On the CobE protein of Sinorhizobium sp., a 68-residue minibinder covered the exposed edge of a beta strand, the face of a neighbouring helix and several nearby loops. This surface offered backbone groups for hydrogen bonding and hydrophobic side chains for packing, with charged residues around the rim.

Target sequence: MPSGQHSAQTTKAGAGLVLGLGCERRTPAEEVIALAERALADAGVAPGDLRLVASLDARAEEPAILAAAQHFAVPAAFYDAATLEAEASRLANPSEIVFAYTGCHGVAEGAALVGAGREAVLIVQKIVSAHATAALAGPATLRAEKRIQAAEAV

Starting binder: QKIIPGFYRIKLKSGKIYIFAPQAAENMKKYREEMLEEFEEREKKGLADAPLKALPEVVARKKKEKQQ

The predicted pose of the binder on its target:
Amino acid sequence: MPSGQHSAQTTKAGAGLVLGLGCERRTPAEEVIALAERALADAGVAPGDLRLVASLDARAEEPAILAAAQHFAVPAAFYDAATLEAEASRLANPSEIVFAYTGCHGVAEGAALVGAGREAVLIVQKIVSAHATAALAGPATLRAEKRIQAAEAV
Amino acid sequence: QKIIPGFYRIKLKSGKIYIFAPQAAENMKKYREEMLEEFEEREKKGLADAPLKALPEVVARKKKEKQQ
């Protein structure tokens, strides 16, 4: 019998994989892009699977985040702290320190989840660099398909 | 100057901001009103931002709606 695995791969093209980013002001773009590439590698997905970069609106003019959006050739969306805080119950790594500075308990995870939608799940929980954070969110079926494909790609 | 050269910003009534890298920025400038309507409509419906519809499809649909 021919495998149906190829049709499942084509439905992945419209998934809505979102990279959430947080960073301090003036963080080097190369640091943010490297962290983003780590998140994609941890998920076992290609950079071309990404559909959106997302962050806090206070960082809408941050060159490093905009450079990441350009690097991945995707739009960037920016959300206010209240919108991100509405995701608090879905965060894997809430932080009171981040809350004190931003008004939400998690920028990278929260932005990824908002951008990916209320049915989304974290594919990669928050990872950190010296000055930045990244997380990846998308549909739950992408997480299940990713784990199966990664095991078989060995 | 707040804007990085070549990028284009769209801001919704809610305060949500979309920024498009240079690859898409010229078309976003040209069709700003159509894209604003689409993004506001999607937000009102509670639709996720990803995936955003391809710009040519959005523009074509919005032009058709305006030509009733």

All structures here were predicted, and every outcome was computed from them rather than measured. Each trial was made on the running best, initially the starting binder, and only replacements that improved on it were carried forward.

## Trial 1: Tyr18Phe

Tyr18Phe brought a large predicted loss. Tyr18, in the binder's second strand, had rested against target Ala77. Only a hydroxyl was removed, yet the binder could no longer be placed reliably, which that contact did not explain.

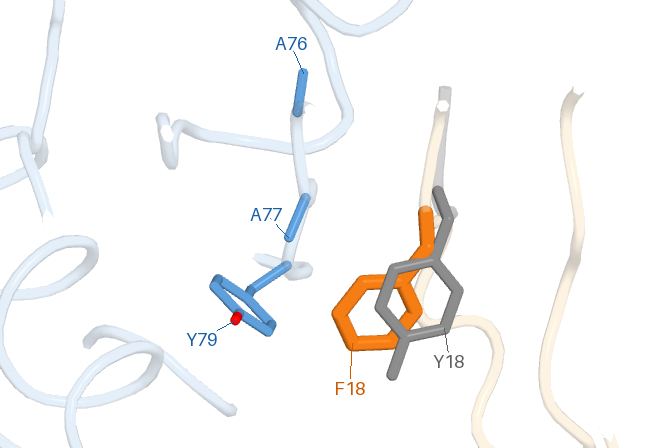
Tyr18Phe near target Ala76, Ala77 and Tyr79, with the old side chain gray, the new one orange and target residues blue. Here and below, any dashes link polar atoms that lie close in one sampled model; the discussion ignores those that don't recur across predictions.

## Trial 2: Ala48Leu

With Ala48Leu, predicted affinity decreased sharply. The loop alanine had grazed target Gly115, Ala116 and Gly117, and the variant had no dependable binding position. Leucine may have been too bulky so near the target's backbone.

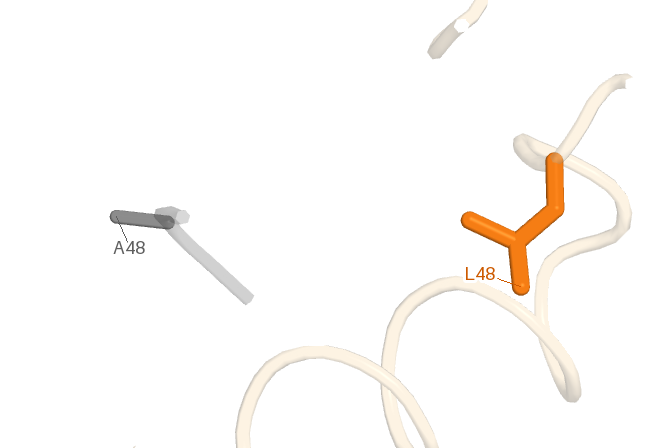
Ala48Leu, with the old binder superimposed on the new model.

## Trial 3: Ile19Leu

Ile19Leu was computed to be strongly unfavorable. This strand position kept its backbone hydrogen bond to target Ala76 and its packing on Leu66 and Phe78, but lost Ala60. The salt bridge from binder Arg9 to target Glu61 also went. As the two side chains are isomers, shape probably mattered.

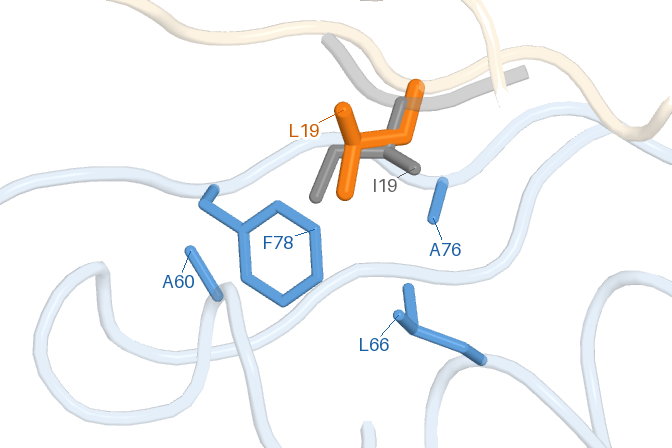
Ile19Leu among target Ala60, Leu66, Ala76 and Phe78.

## Trial 4: Lys2Ile

A large predicted loss followed Lys2Ile, in the binder's N-terminal loop. Lysine had only brushed target Glu61, and isoleucine brushed Glu61 and Leu66. Among other shifts, binder Arg9 lost its salt bridge. A positive charge near the target's glutamate may have helped even without close contact.

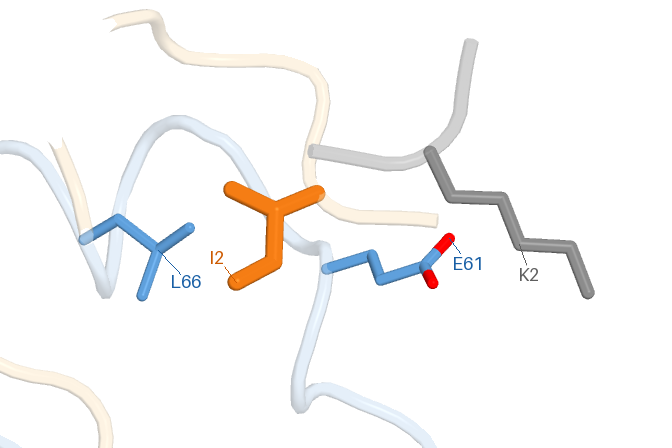
Lys2Ile beside target Glu61 and Leu66.

## Trial 5: Tyr18Ile + Asp49Ile

Tyr18Ile + Asp49Ile greatly decreased predicted affinity. Binder Tyr18 had touched target Ala77, while Asp49, in a binder loop, had hydrogen bonded to target Tyr79 and Gly115. An isoleucine side chain cannot hydrogen bond, but the new model was too uncertain to read, and neither replacement could be blamed alone.

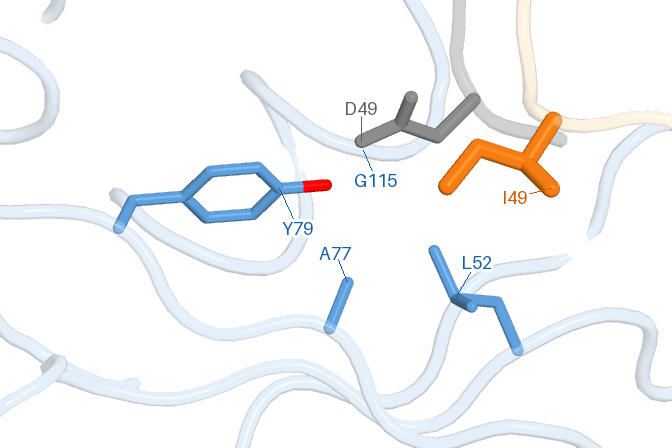
Asp49Ile with target Leu52, Ala77, Tyr79 and Gly115.

## Trial 6: Gly46Tyr

Gly46Tyr produced a steep predicted loss. The glycine had lain just within reach of target Arg118, and the variant found no convincing placement. The binder's loop may have needed glycine's small size or backbone freedom.

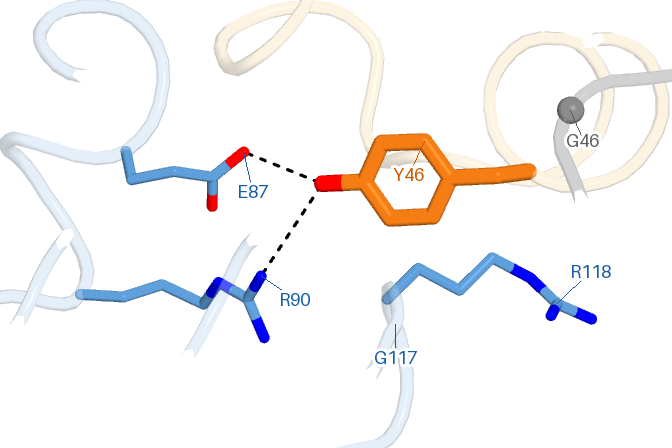
Gly46Tyr with target Glu87, Arg90, Gly117 and Arg118.

## Trial 7: Lys2Leu

Lys2Leu was computed to be highly unfavorable. The lysine's glancing contact with target Glu61 gave way to an uncertain complex. As with isoleucine, trading a positive charge for an exposed hydrophobic group was a plausible cause.

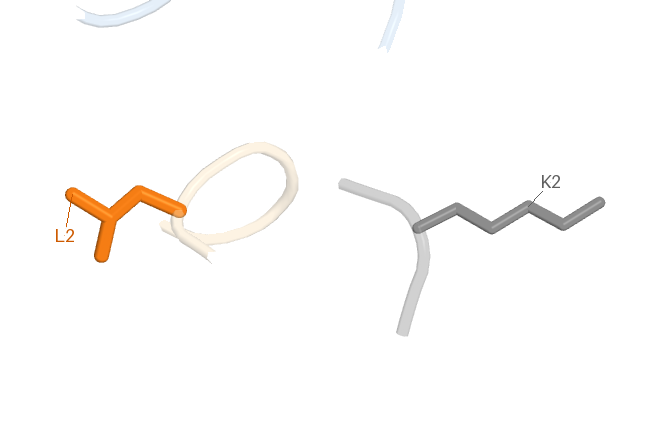
Lys2Leu, with the old binder overlaid on the new model.

## Trial 8: Ala50Asp

Ala50Asp increased predicted affinity and became the running best. The loop alanine had made a backbone hydrogen bond to target Gly115, whereas aspartate lay against target Arg51. Binder Asp49 gained a backbone hydrogen bond to that arginine, and binder Pro51 met target Leu52. Opposite charges probably helped, although no salt bridge was modelled there.

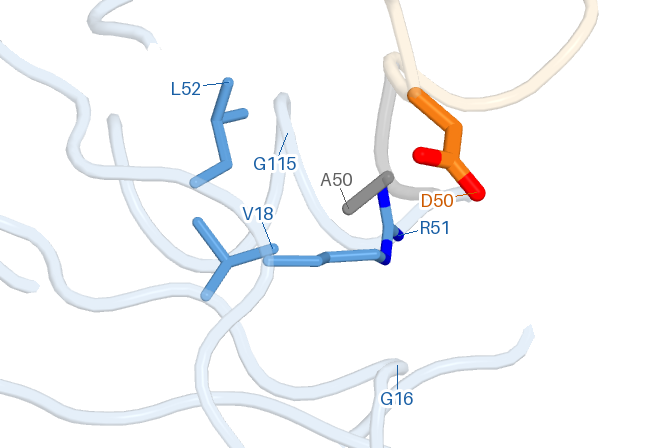
Ala50Asp with target Arg51, Leu52 and Gly115.

## Trial 9: Tyr18Phe

Tyr18Phe, now alongside Asp50, gave a predicted gain and was kept. Phenylalanine sat on target Ala77 as tyrosine had, and binder Ile19 picked up contact with target Ala60. The same replacement had been a large predicted loss in trial 1, so its effect depended on Ala50Asp. Perhaps a better anchored loop let the less polar ring pay off.

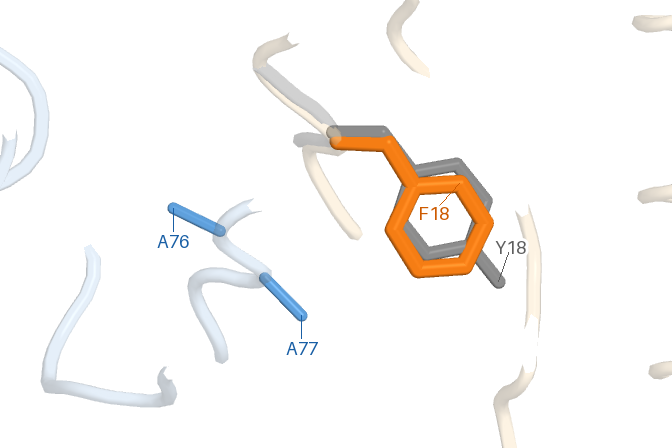
Tyr18Phe beside target Ala76 and Ala77.

## Trial 10: Asp49Pro

Predicted affinity decreased steeply with Asp49Pro. Aspartate had hydrogen bonded to target Arg51, Tyr79 and Gly115, while proline merely skimmed the surface, and binder Asp50 left the arginine. Proline lacks both a carboxylate and a backbone NH, which likely undid the network.

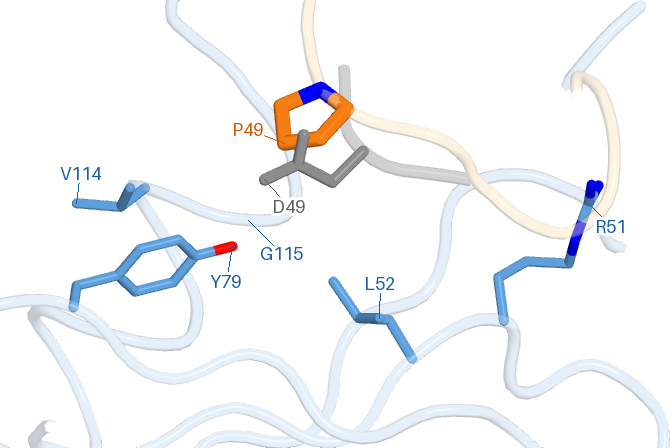
Asp49Pro with target Arg51, Tyr79, Val114 and Gly115.

## Trial 11: Ala21Pro + Asn27Lys

Ala21Pro + Asn27Lys left predicted affinity about unchanged, and the pair was not kept. Binder loop position 21 exchanged target Gln70 for Val74, possibly an even trade. Position 27, in the binder's first helix, made no lasting target contact before or after.

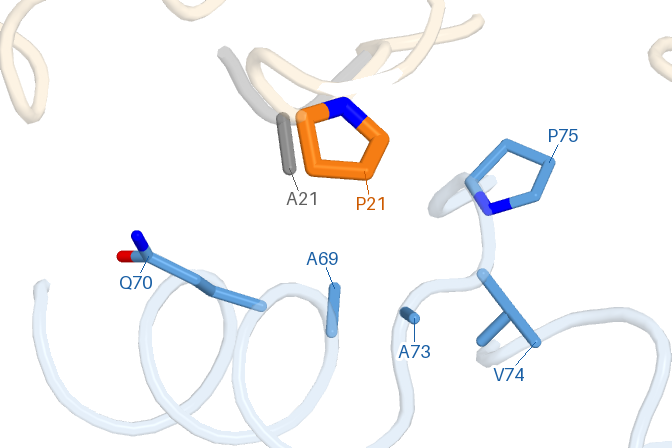
Ala21Pro near target Gln70, Val74 and Pro75.

## Trial 12: Lys16Ala

Lys16Ala caused a large predicted loss. Both side chains touched target Tyr79, but with alanine, neighbouring binder Ile17 stopped packing on target Phe78, and the N-terminal contacts shifted. Lysine's long chain may have helped seat this end of the binder's strand.

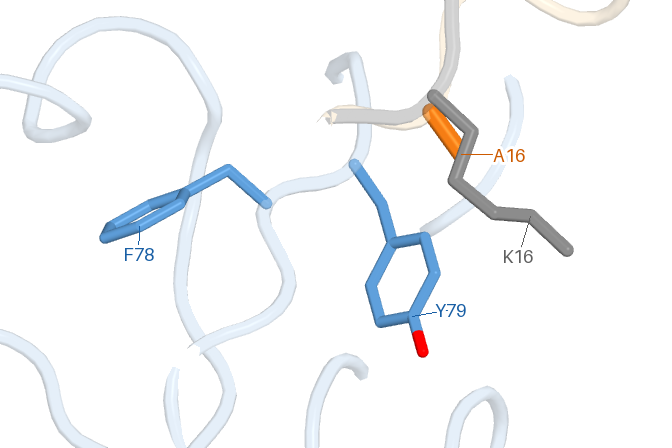
Lys16Ala beside target Phe78 and Tyr79.

## Trial 13: Ile4Phe

Ile4Phe was computed to be roughly neutral, so the running best stood. This loop position stayed on target Pro63 and swapped Leu66 for Ala67, suggesting that the target helix accepted a larger hydrophobic group without rewarding it.

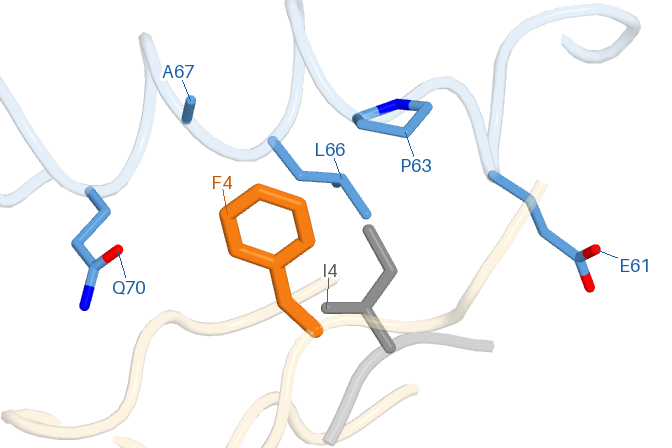
Ile4Phe with target Pro63, Leu66 and Ala67.

## Trial 14: Ala24Leu + Asn27Lys

Ala24Leu + Asn27Lys gave a slight predicted gain, and both were carried forward. Neither helix position had held steady contact with the target. Now Leu24 reached target Pro75, and binder Leu52 met target Arg51, while binder Lys27 stayed off the interface. Added hydrophobic packing was a plausible reason, but Ala24Leu was not tested alone.

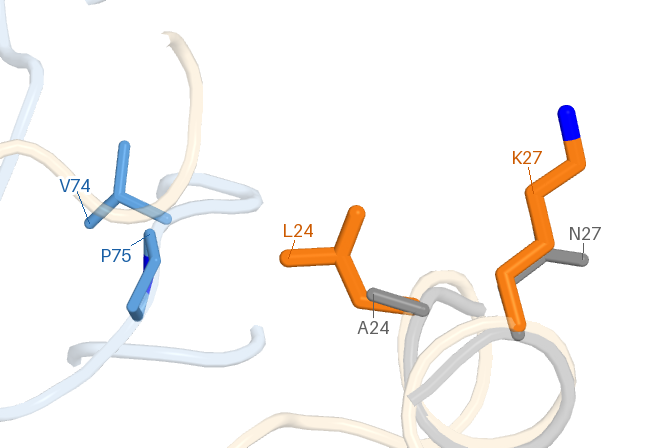
Ala24Leu + Asn27Lys with target Val74 and Pro75.

## Trial 15: Phe7Ile + Asp50Glu

Phe7Ile + Asp50Glu decreased predicted affinity. The loop phenylalanine had covered target Leu66 and Gln70, whereas isoleucine scarcely reached Leu66. Glutamate kept the negative charge but lost target Arg51. Either the missing ring or the longer acid could have been responsible.

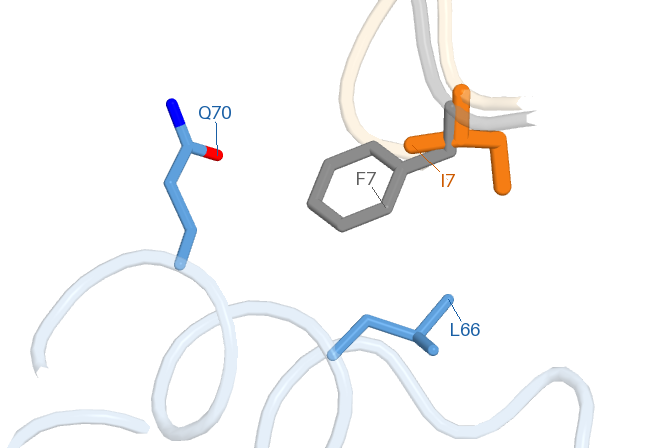
Phe7Ile beside target Leu66 and Gln70.

## Trial 16: Asp49Met

Asp49Met was computed to be very unfavorable. The hydrogen bonds to target Arg51, Tyr79 and Gly115 vanished, and methionine found no stable contact. Binder Asp50 formed a salt bridge with the arginine, apparently too little to compensate.

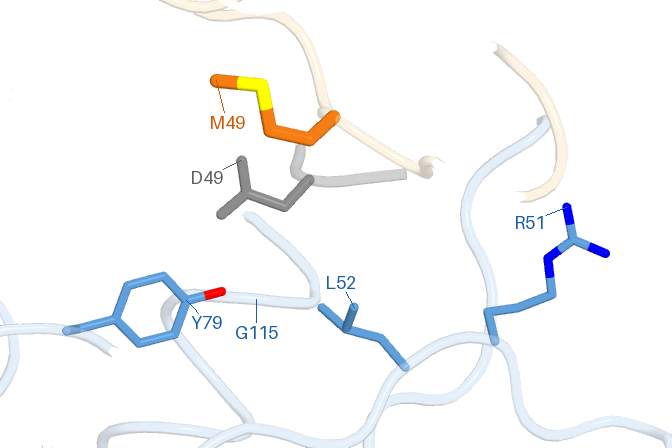
Asp49Met with target Arg51, Leu52, Tyr79 and Gly115.

## Trial 17: Leu52Pro

Leu52Pro, in the binder's second helix, led to a large predicted loss. Leucine had spanned target Arg51 and Pro75, while proline held only Pro75. Binder Leu24 and Asp50 lost their packing too, suggesting that proline's shorter reach or rigid backbone disturbed the whole patch.

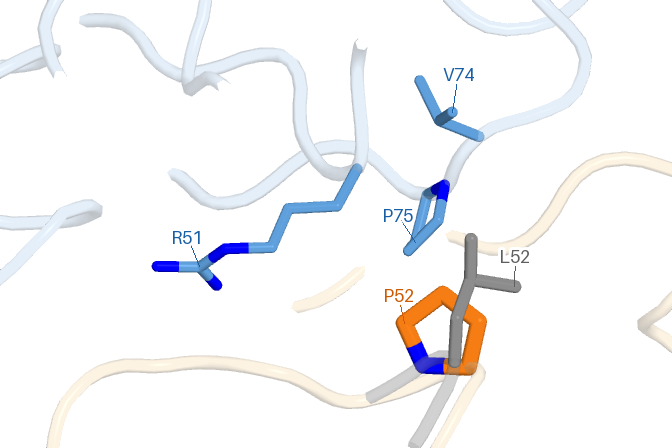
Binder Leu52Pro with target Arg51, Val74 and Pro75.

## Trial 18: Phe7Trp

Phe7Trp made little difference to predicted affinity and was not retained. Tryptophan covered target Leu66 and Gln70 just as phenylalanine had, so either aromatic ring seemed to serve.

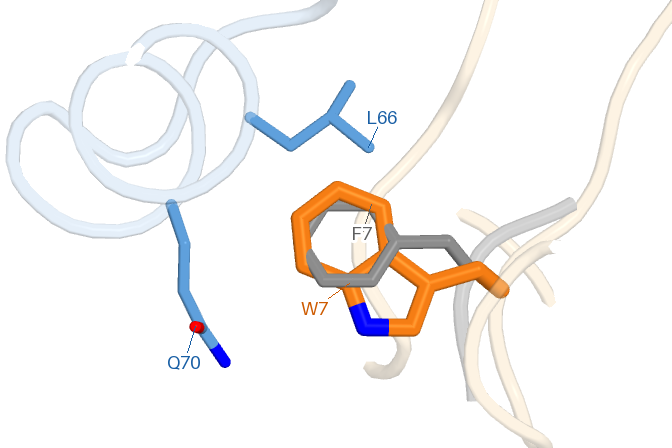
Phe7Trp beside target Leu66 and Gln70.

## The overall best

The best design carried Tyr18Phe + Ala24Leu + Asn27Lys + Ala50Asp. It showed a large predicted gain over the start, with a confidently modelled interface.

Final binder: QKIIPGFYRIKLKSGKIFIFAPQLAEKMKKYREEMLEEFEEREKKGLADDPLKALPEVVARKKKEKQQ

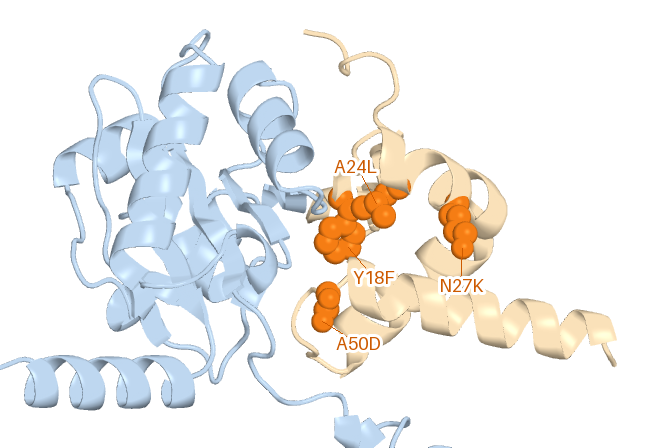
The whole final complex, with the target pale blue, the binder pale orange and side chains that differ from the start as orange spheres.

## What CobE wanted from a binder

The predictions favored a binder strand, residues 16 to 20, paired with the backbone of target Ala76 and Phe78. Its preferred side chains were a long lysine at 16, a beta-branched isoleucine at 19 and an aromatic ring at 18, where phenylalanine beat tyrosine only with Asp50 present. Against the target helix, either isoleucine or phenylalanine suited binder position 4, and either phenylalanine or tryptophan suited position 7.

They also favored an acidic binder loop, with Asp49 hydrogen bonding to target Arg51, Tyr79 and Gly115, and Asp50 lying against the arginine. Binder Leu52 and, less certainly, Leu24 supplied useful hydrophobic cover for target Pro75.

On the binder, the predictions argued against bulk at 46 or 48, hydrophobic replacements for Lys2 or Asp49, and proline at 49 or 52. Even conservative changes in the pairing strand could carry a large predicted cost, so each needed judging in the sequence around it.